Side-chain preferences of a nanobody modelled against a DUF2488 family protein

Target, a DUF2488 family protein from Aphanocapsa feldmannii (possibly one domain of it): MGIYHFVAASERFLCEEEPLEELLRERTRNYAEHDKAIDFWLVRQPAFLESGAIGPEVDSVPRPAAALISTDRKFITFMKLRLEFVLRGCFEAPSDTIADALASIGN

Starting nanobody (VHH): QVQLQESGGGLVQAGGSLRLSCAASGSLDSFRLLGWYRQAPGKQRELVAVINDEETGYADSVKGRFTISRDNAKNTVYLQMDSLRPEDTAVYYCNAKDRVRLDVEYWGQGTQVTVSS

Backbone model:
């Protein structure tokens, strides 16, 4: 059980238009150098957005959506400030409404 | 037209400290987001630190070592850089995003920071 923070937007914005791939690759490299377990994930069509647990503001996120999810709140704050116009939030998982924080509903 | 002018760069030994300043030609309240970017030779410009009215954010590579702050009375944004490393060597740029015109942003000319081992 844990608290997951996220930013969410359209899949196109997060996965294609923003240069997040390089940023996440460098973060992964930094984690490996410091022997730190990965605590961030870019999830396409994340199931938690459809759970009802976040609230009605998820309707403003165009579908198909994506989310950058992390247990590191400060990382998500940095990403929210960098990206600006993305939905920011958090949720607890596993829970009655969200069985898997990282589940995708895509394909 | 807003102008941003960085200062405070220079040569410093590893482990040392520098404070960068970014003086704006107008009130900082006219911006929704202020930040510091850096660009090392042959690399892409990367975001280092950001500040808005309520929160600050830092890239992993500088978290715990760098601190962004602002002084509204002086229309100035600062980057306090501690525990400097050779990989921090870069040109540092100030960036400000207009509060009202969401597609408008301003850049300074940059200040060189060189960290010797």
């Amino acid at each position: 059980m844990g608290i997951y923070h996220f930013v969410a937007a359209s899949e196109r914005f997060l996965c294609e238009e923003e240069p997040l791939e390089e940023l996440l690759r460098e973060r992964t490299r930094n984690y490996a150098e410091h022997d730190k377990a990965i605590d961030f994930w870019l999830v396409r069509q994340p199931a938690f957005l459809e759970s009802g647990a976040i609230g009605p503001e998820v309707d403003s996120v165009p579908r198909p959506a994506a989310a950058l999810i992390s247990t590191d709140r400060k990382f998500i704050t940095f990403m929210k400030l960098r990206l600006e116009f993305v939905l920011r939030g958090c949720f607890e998982a596993p829970s009655d409404t969200i069985a898997d924080a990282l589940a995708s509903i895509g394909n | 037209q807003v102008q941003l002018q960085e200062s405070g760069g220079g040569l410093v030994q590893a482990g040392g400290s520098l404070r960068l300043s970014c003086a704006a030609s107008g009130s900082l309240d006219s911006f929704r987001l202020l930040g510091w970017y850096r660009q090392a030779p042959g690399k892409q410009r990367e975001l280092v630190a950001v500040i808005n009215d309520e929160e600050t954010g830092y890239a992993d590579s500088v978290k715990g070592r760098f601190t962004i702050s602002r002084d509204n009375a002086k229309n100035t944004v600062y980057l306090q850089m501690d525990s400097l490393r050779p990989e921090d060597t870069a040109v540092y740029y100030c960036n400000a995003k207009d509060r009202v015109r969401l597609d408008v942003e301003y850049w300074g000319q940059g200040t060189q920071v060189t960290v010797s081992s």

The target site centres on a helical patch of Thr77, Phe78, Leu81 and Arg82, followed by Glu84 and Phe85 in a loop and Arg88 in a strand. Helical Glu22 and Arg27 and the loop residue Asp72 complete it. Numbering is sequential along each chain and follows no antibody scheme. All structures and binding effects here come from calculation, and none is a laboratory measurement.

At the start, the nanobody covers the hydrophobic part of the site with Leu33, Leu47, Val50, Asn52 and Leu102. Its Arg32 and Lys97 form salt bridges with target Glu84, while its Glu55, Asp60 and Lys63 pair with target Arg88, Arg27 and Asp72, respectively. Each variant is compared with the working design, meaning the best one so far.

Variant 1 has tyrosine in place of Leu33, a CDR1 residue that packs against target Leu81 and Glu84. Predicted binding is much weaker, and Leu33 stays. The calculation finds no reliable arrangement of the two proteins, so there are no new contacts to interpret. A rigid aromatic ring may fit poorly in the space the leucine occupies.

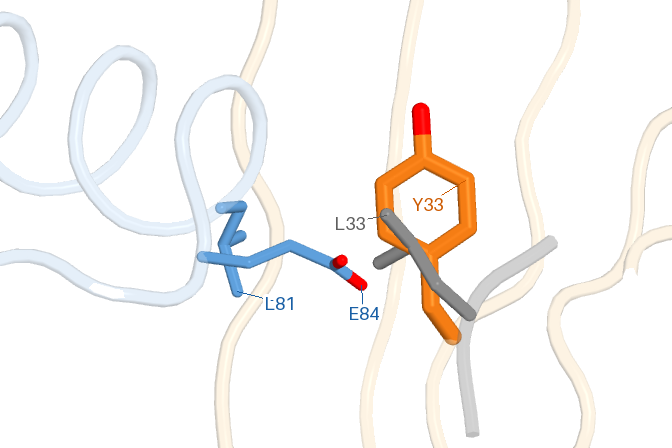
Tyrosine in place of Leu33 beside target Leu81 and Glu84, with the old side chain gray, the new one orange and target residues blue. Throughout, dashed lines are the polar contacts of just the one model drawn; the text goes by what most predictions agree on, which may be fewer bonds.

Variant 2 puts aspartate in place of Glu55 in CDR2, where the glutamate lies against target Thr77 and forms the salt bridge with Arg88. This is strongly disfavored by the calculation, which no longer settles on a binding mode. Aspartate keeps the charge but is one methylene shorter, so the likely problem is reaching Arg88 while still covering Thr77. Glu55 is retained.

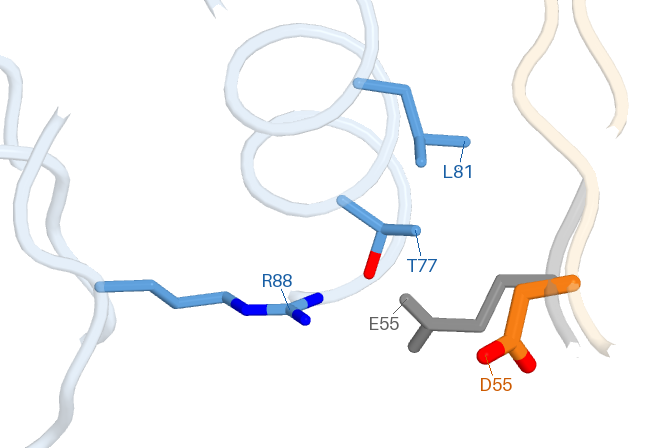
Aspartate in place of Glu55, overlaid on the earlier design's pose, with target Thr77, Leu81 and Arg88.

Variant 3 carries valine in place of Gly57, a CDR2 residue that only grazes target Phe78 and Leu81. It underperforms badly in silico and is dropped. The complex cannot be modelled with confidence. Although those hydrophobic neighbours might seem to suit valine, glycine may be what lets the backbone lie close to the helix or adopt the shape it needs.

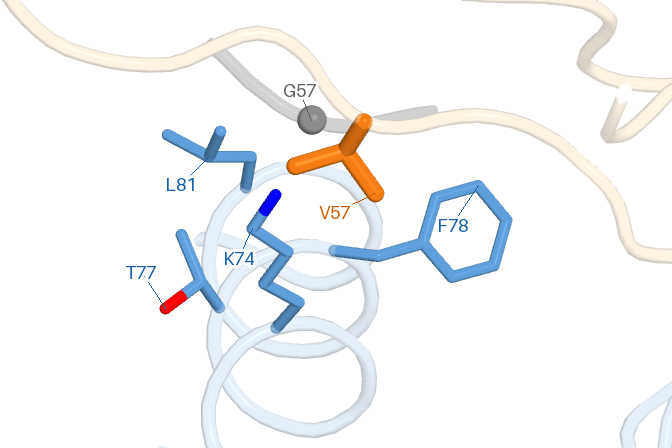
Valine in place of Gly57, with target Lys74, Thr77, Phe78 and Leu81.

Variant 4 has leucine in place of Phe31, a CDR1 residue with no consistent contact to the target. The predicted effect is positive, and this becomes the working design. Leu31 makes no consistent contact either, so the interface does not explain the gain. A smaller hydrophobic side chain might help CDR1 position its neighbouring residues, but that is conjecture.

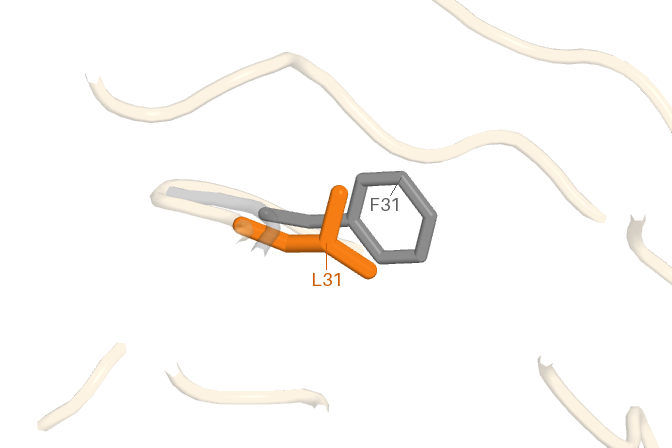
Leucine in place of Phe31, with no target residue close enough to be drawn.

Variant 5 places tryptophan in CDR2 in place of Asn52, which rests against target Leu81. The substitution is predicted to weaken binding greatly and is not kept. No dependable pose emerges. Tryptophan offers far more hydrophobic surface, but its double ring is probably hard to accommodate where a compact amide already meets the helix.

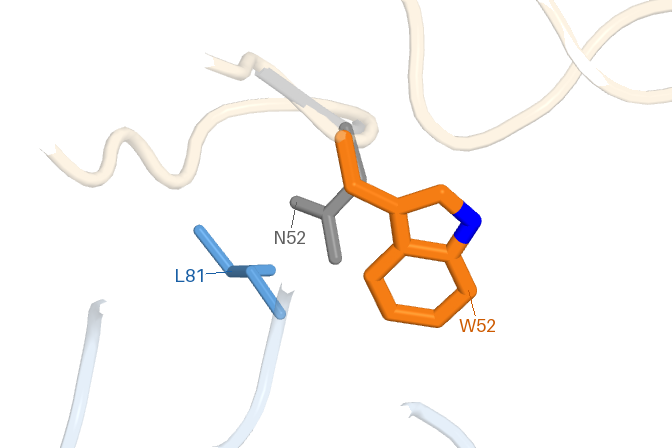
Tryptophan in place of Asn52, overlaid on the earlier design's pose, with target Leu81.

Variant 6 has arginine in place of Thr56, a CDR2 residue in light contact with target Thr77 and Leu81. It outperforms the working design in silico, so Arg56 is carried forward along with Leu31. The arginine touches the same two residues just as lightly and forms no salt bridge with the target. Elsewhere, nanobody Asp60 gains packing against target Arg27 relative to the previous working design. That suggests a small shift in how the nanobody sits, though local contacts offer no explanation.

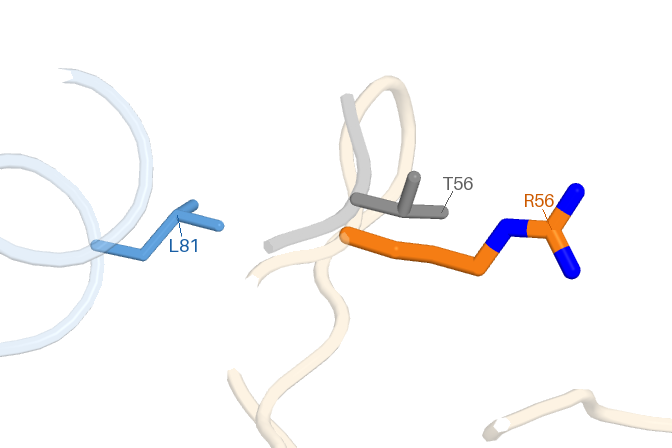
Arginine in place of Thr56, with target Leu81.

Variant 7 tries phenylalanine in place of Leu33, which in the current working design packs against target Glu84. The predicted effect is strongly negative, and the leucine remains. Phe33 only skims Leu81 and Glu84, and the packing between nanobody Asp60 and target Arg27 is lost. Since phenylalanine and tyrosine both fare poorly, the likely obstacle is the ring they share, more than tyrosine's hydroxyl.

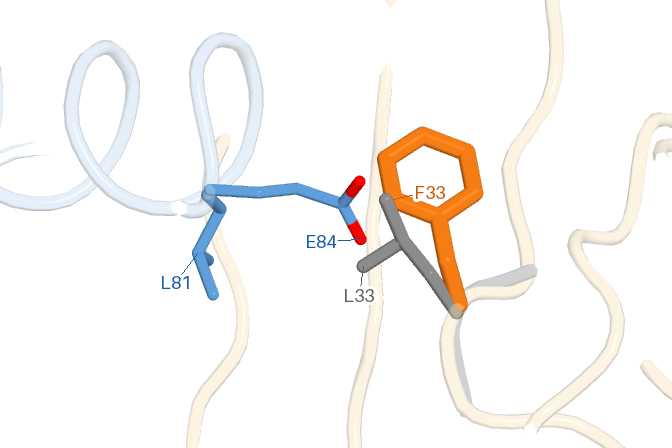
Phenylalanine in place of Leu33, with target Leu81 and Glu84.

Variant 8 has aspartate in place of Gly57, the glycine that brushes target Phe78 and Leu81. The calculation heavily disfavors it and gives no trustworthy complex, so Gly57 stays. A carboxylate would be an awkward partner for those nonpolar residues. However, hydrophobic valine also fares poorly, which points to a shared cause such as lack of room or lost backbone freedom.

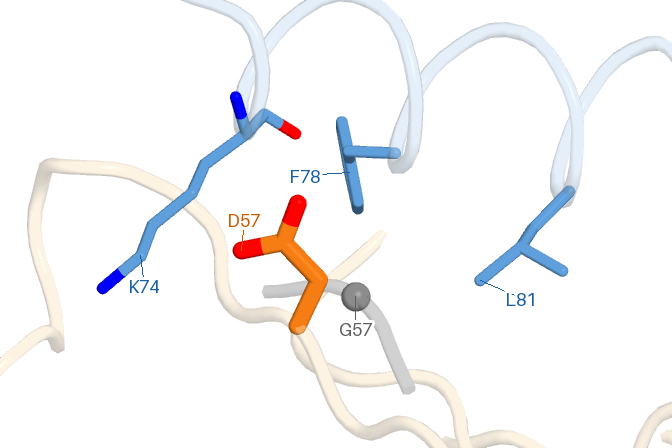
Aspartate in place of Gly57, with target Lys74, Phe78 and Leu81.

Variant 9 carries aspartate in place of Asn52, whose amide side chain lies against target Leu81. Predicted binding is far weaker, and the substitution is discarded. The placement of the nanobody becomes uncertain. Aspartate is almost the same size as asparagine, so bulk cannot account for this. More plausibly, a charge is costly to bury beside Leu81, or the amide donates a hydrogen bond that supports CDR2.

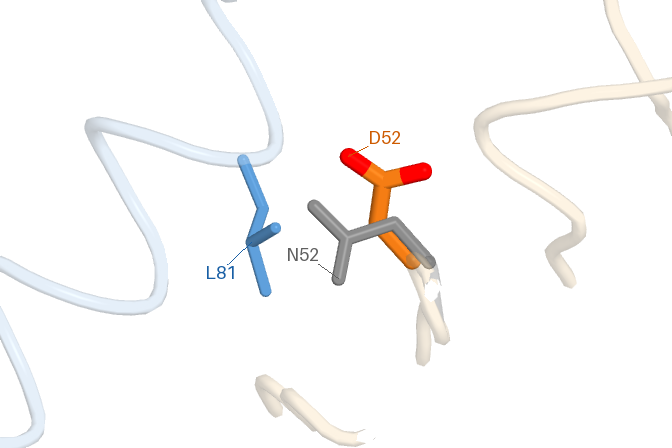
Aspartate in place of Asn52, overlaid on the earlier design's pose, with target Leu81.

Variant 10 puts leucine in place of Asn52, again at the contact with target Leu81. It underperforms by a wide margin in silico, with no convincing binding mode, and Asn52 is kept. Leucine is uncharged and only somewhat larger, so simply matching a hydrophobic neighbour appears insufficient. Together, the three replacements suggest a need for a side chain that is compact, polar and neutral.

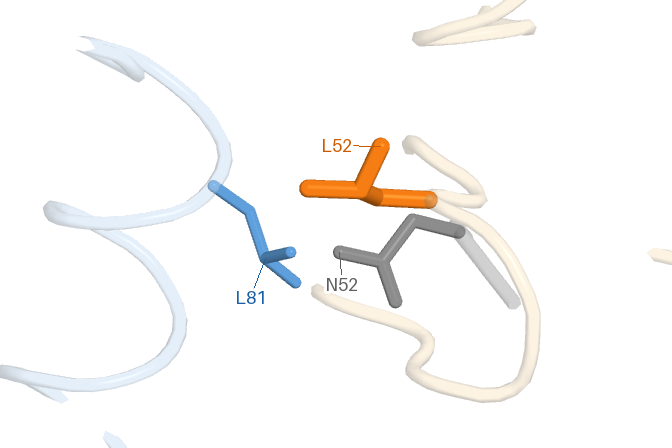
Leucine in place of Asn52, with target Leu81.

Variant 11 has threonine in place of Tyr58, a CDR2 residue at the fringe of target Phe78. Predicted binding is essentially unchanged, so the working design keeps its tyrosine. Thr58 makes a similarly slight contact with Phe78. Nanobody Lys63 trades one like-charged neighbour on the target, Arg27, for another, Lys36. The aromatic ring at position 58 seems to contribute little.

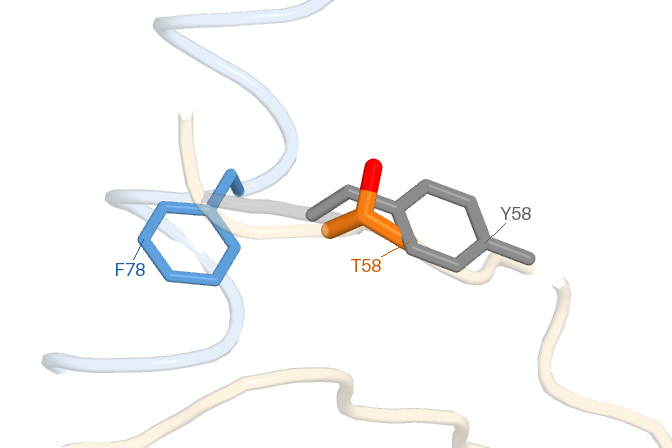
Threonine in place of Tyr58, with target Phe78.

Variant 12 tries tyrosine in place of Arg56, which lightly touches target Thr77 and Leu81. The predicted effect is neutral, and Arg56 stays. Tyr56 keeps the same marginal contacts. Because an uncharged ring does about as well as arginine, the earlier gain over threonine probably does not depend on positive charge. Both replacements are longer and lack threonine's branching next to the backbone, which may suit the local conformation.

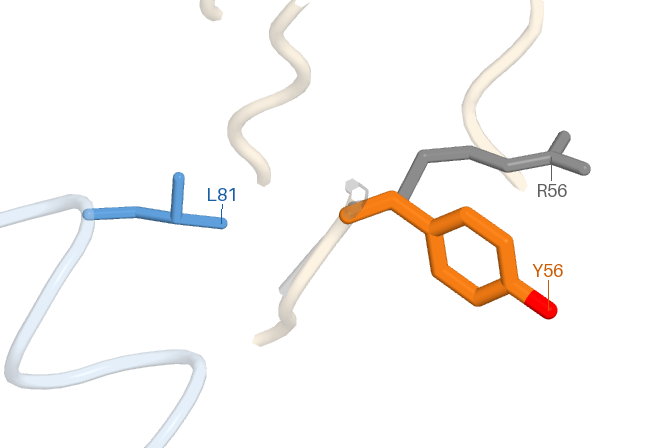
Tyrosine in place of Arg56, with target Leu81.

Variant 13 has arginine in place of Leu33, the CDR1 leucine lying against target Glu84. The substitution is predicted to strengthen binding, and Arg33 joins Leu31 and Arg56 in the working design. It preserves the packing on Glu84 and adds hydrogen bonds to the backbone of target Leu81 and Arg82. Next door, nanobody Arg32 now packs against target Phe85. Carbonyls near the end of a helix often lack partners, and arginine's guanidinium is well suited to supply them. Its slender, flexible chain can probably reach them through a space that suits the aromatic rings poorly.

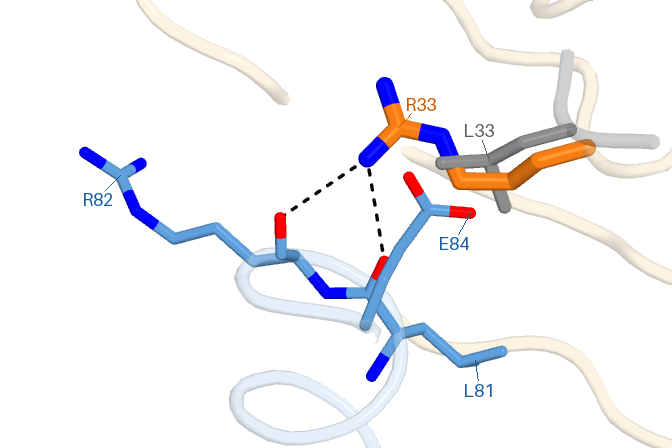
Arginine in place of Leu33, with target Leu81, Arg82 and Glu84.

Variant 14 revisits aspartate in place of Asn52, now with Arg33 present and the asparagine still against target Leu81. Once more the predicted effect is strongly negative, and Asn52 remains. This time a pose is obtained, and Asp52 still packs against Leu81. Lost packing therefore does not explain the result, which fits a penalty for the charge or for losing the amide.

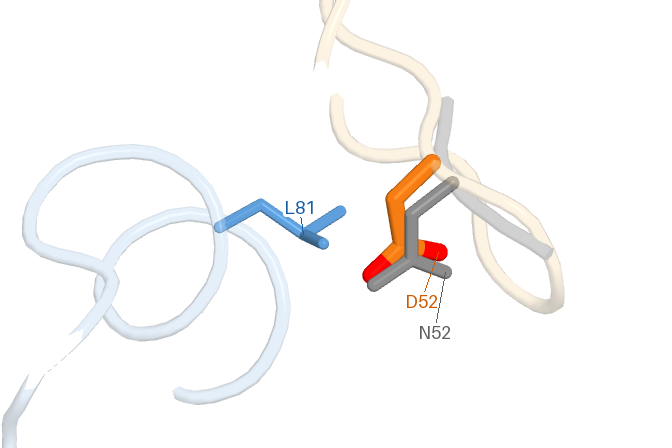
Aspartate in place of Asn52 in the Arg33 background, with target Leu81.

Variant 15 returns to valine in place of Gly57, which still only grazes target Phe78 and Leu81. It is predicted to weaken binding severely and is set aside. As before, the nanobody cannot be placed reliably. The three substitutions adopted since variant 3 do not appear to relieve the constraint on this glycine.

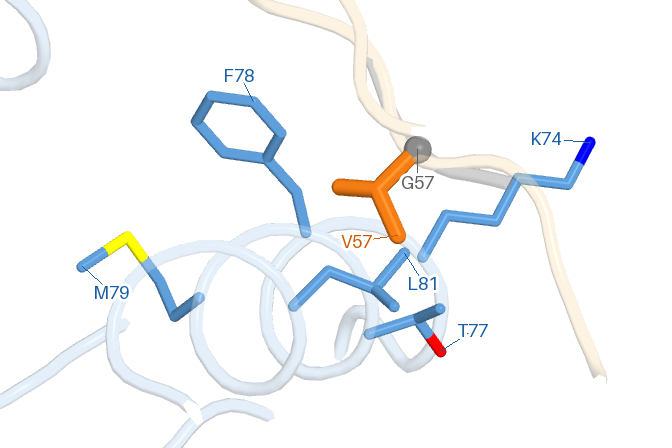
Valine in place of Gly57, overlaid on the earlier design's pose, with target Lys74, Thr77, Phe78, Met79 and Leu81.

Variant 16 has tyrosine in place of Arg32, the CDR1 residue that forms a salt bridge with target Glu84 and packs against Phe85. The calculation strongly disfavors it, so Arg32 is retained. No well-defined complex results. Tyrosine could in principle pack against Phe85, but it cannot supply the positive charge, and losing the Glu84 pairing is the likely cost.

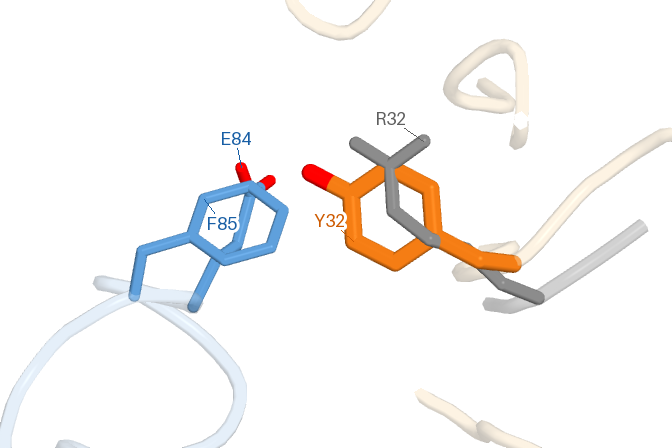
Tyrosine in place of Arg32, with target Glu84 and Phe85.

The best design overall is variant 13, which combines Leu31, Arg33 and Arg56. Its interface is modelled with confidence, and its predicted binding is much stronger than that of the starting nanobody.

Final nanobody: QVQLQESGGGLVQAGGSLRLSCAASGSLDSLRRLGWYRQAPGKQRELVAVINDEERGYADSVKGRFTISRDNAKNTVYLQMDSLRPEDTAVYYCNAKDRVRLDVEYWGQGTQVTVSS

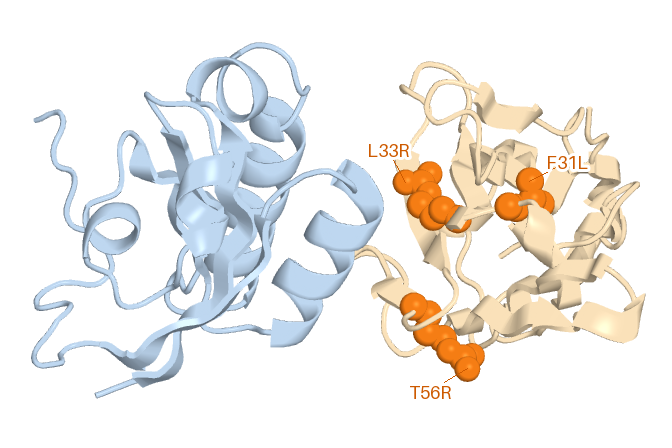
The whole final complex, with the target pale blue, the nanobody pale orange and the side chains that differ from the start as orange spheres.

For this target, the predictions favor a close-fitting cover over Phe78 and Leu81, surrounded by complementary charges. Nanobody Leu47, Val50 and Ala59 provide nonpolar contact with target Phe78, Val50 and Asn52 meet Leu81, and Leu102 covers Phe85. In CDR1, the calculation prefers arginine at position 32 to pair with target Glu84, and at position 33 to hydrogen-bond to the backbone of Leu81 and Arg82. In CDR2, it prefers the neutral amide of Asn52, the reach of Glu55 toward target Arg88, and glycine at 57. The nanobody's Lys97, Asp60 and Lys63 keep their modelled salt bridges with Glu84, Arg27 and Asp72, though these positions, like 47, 50, 59 and 102, are never varied.

There is more freedom at the edges. Leucine at 31 and arginine at 56 are favored without a clear contact to explain either, and tyrosine at 56 or threonine at 58 makes little predicted difference. The changes the predictions argue against are aromatic rings at 33, tyrosine at 32, a bulky, hydrophobic or acidic replacement at 52, a shorter acid at 55, and valine or aspartate at 57.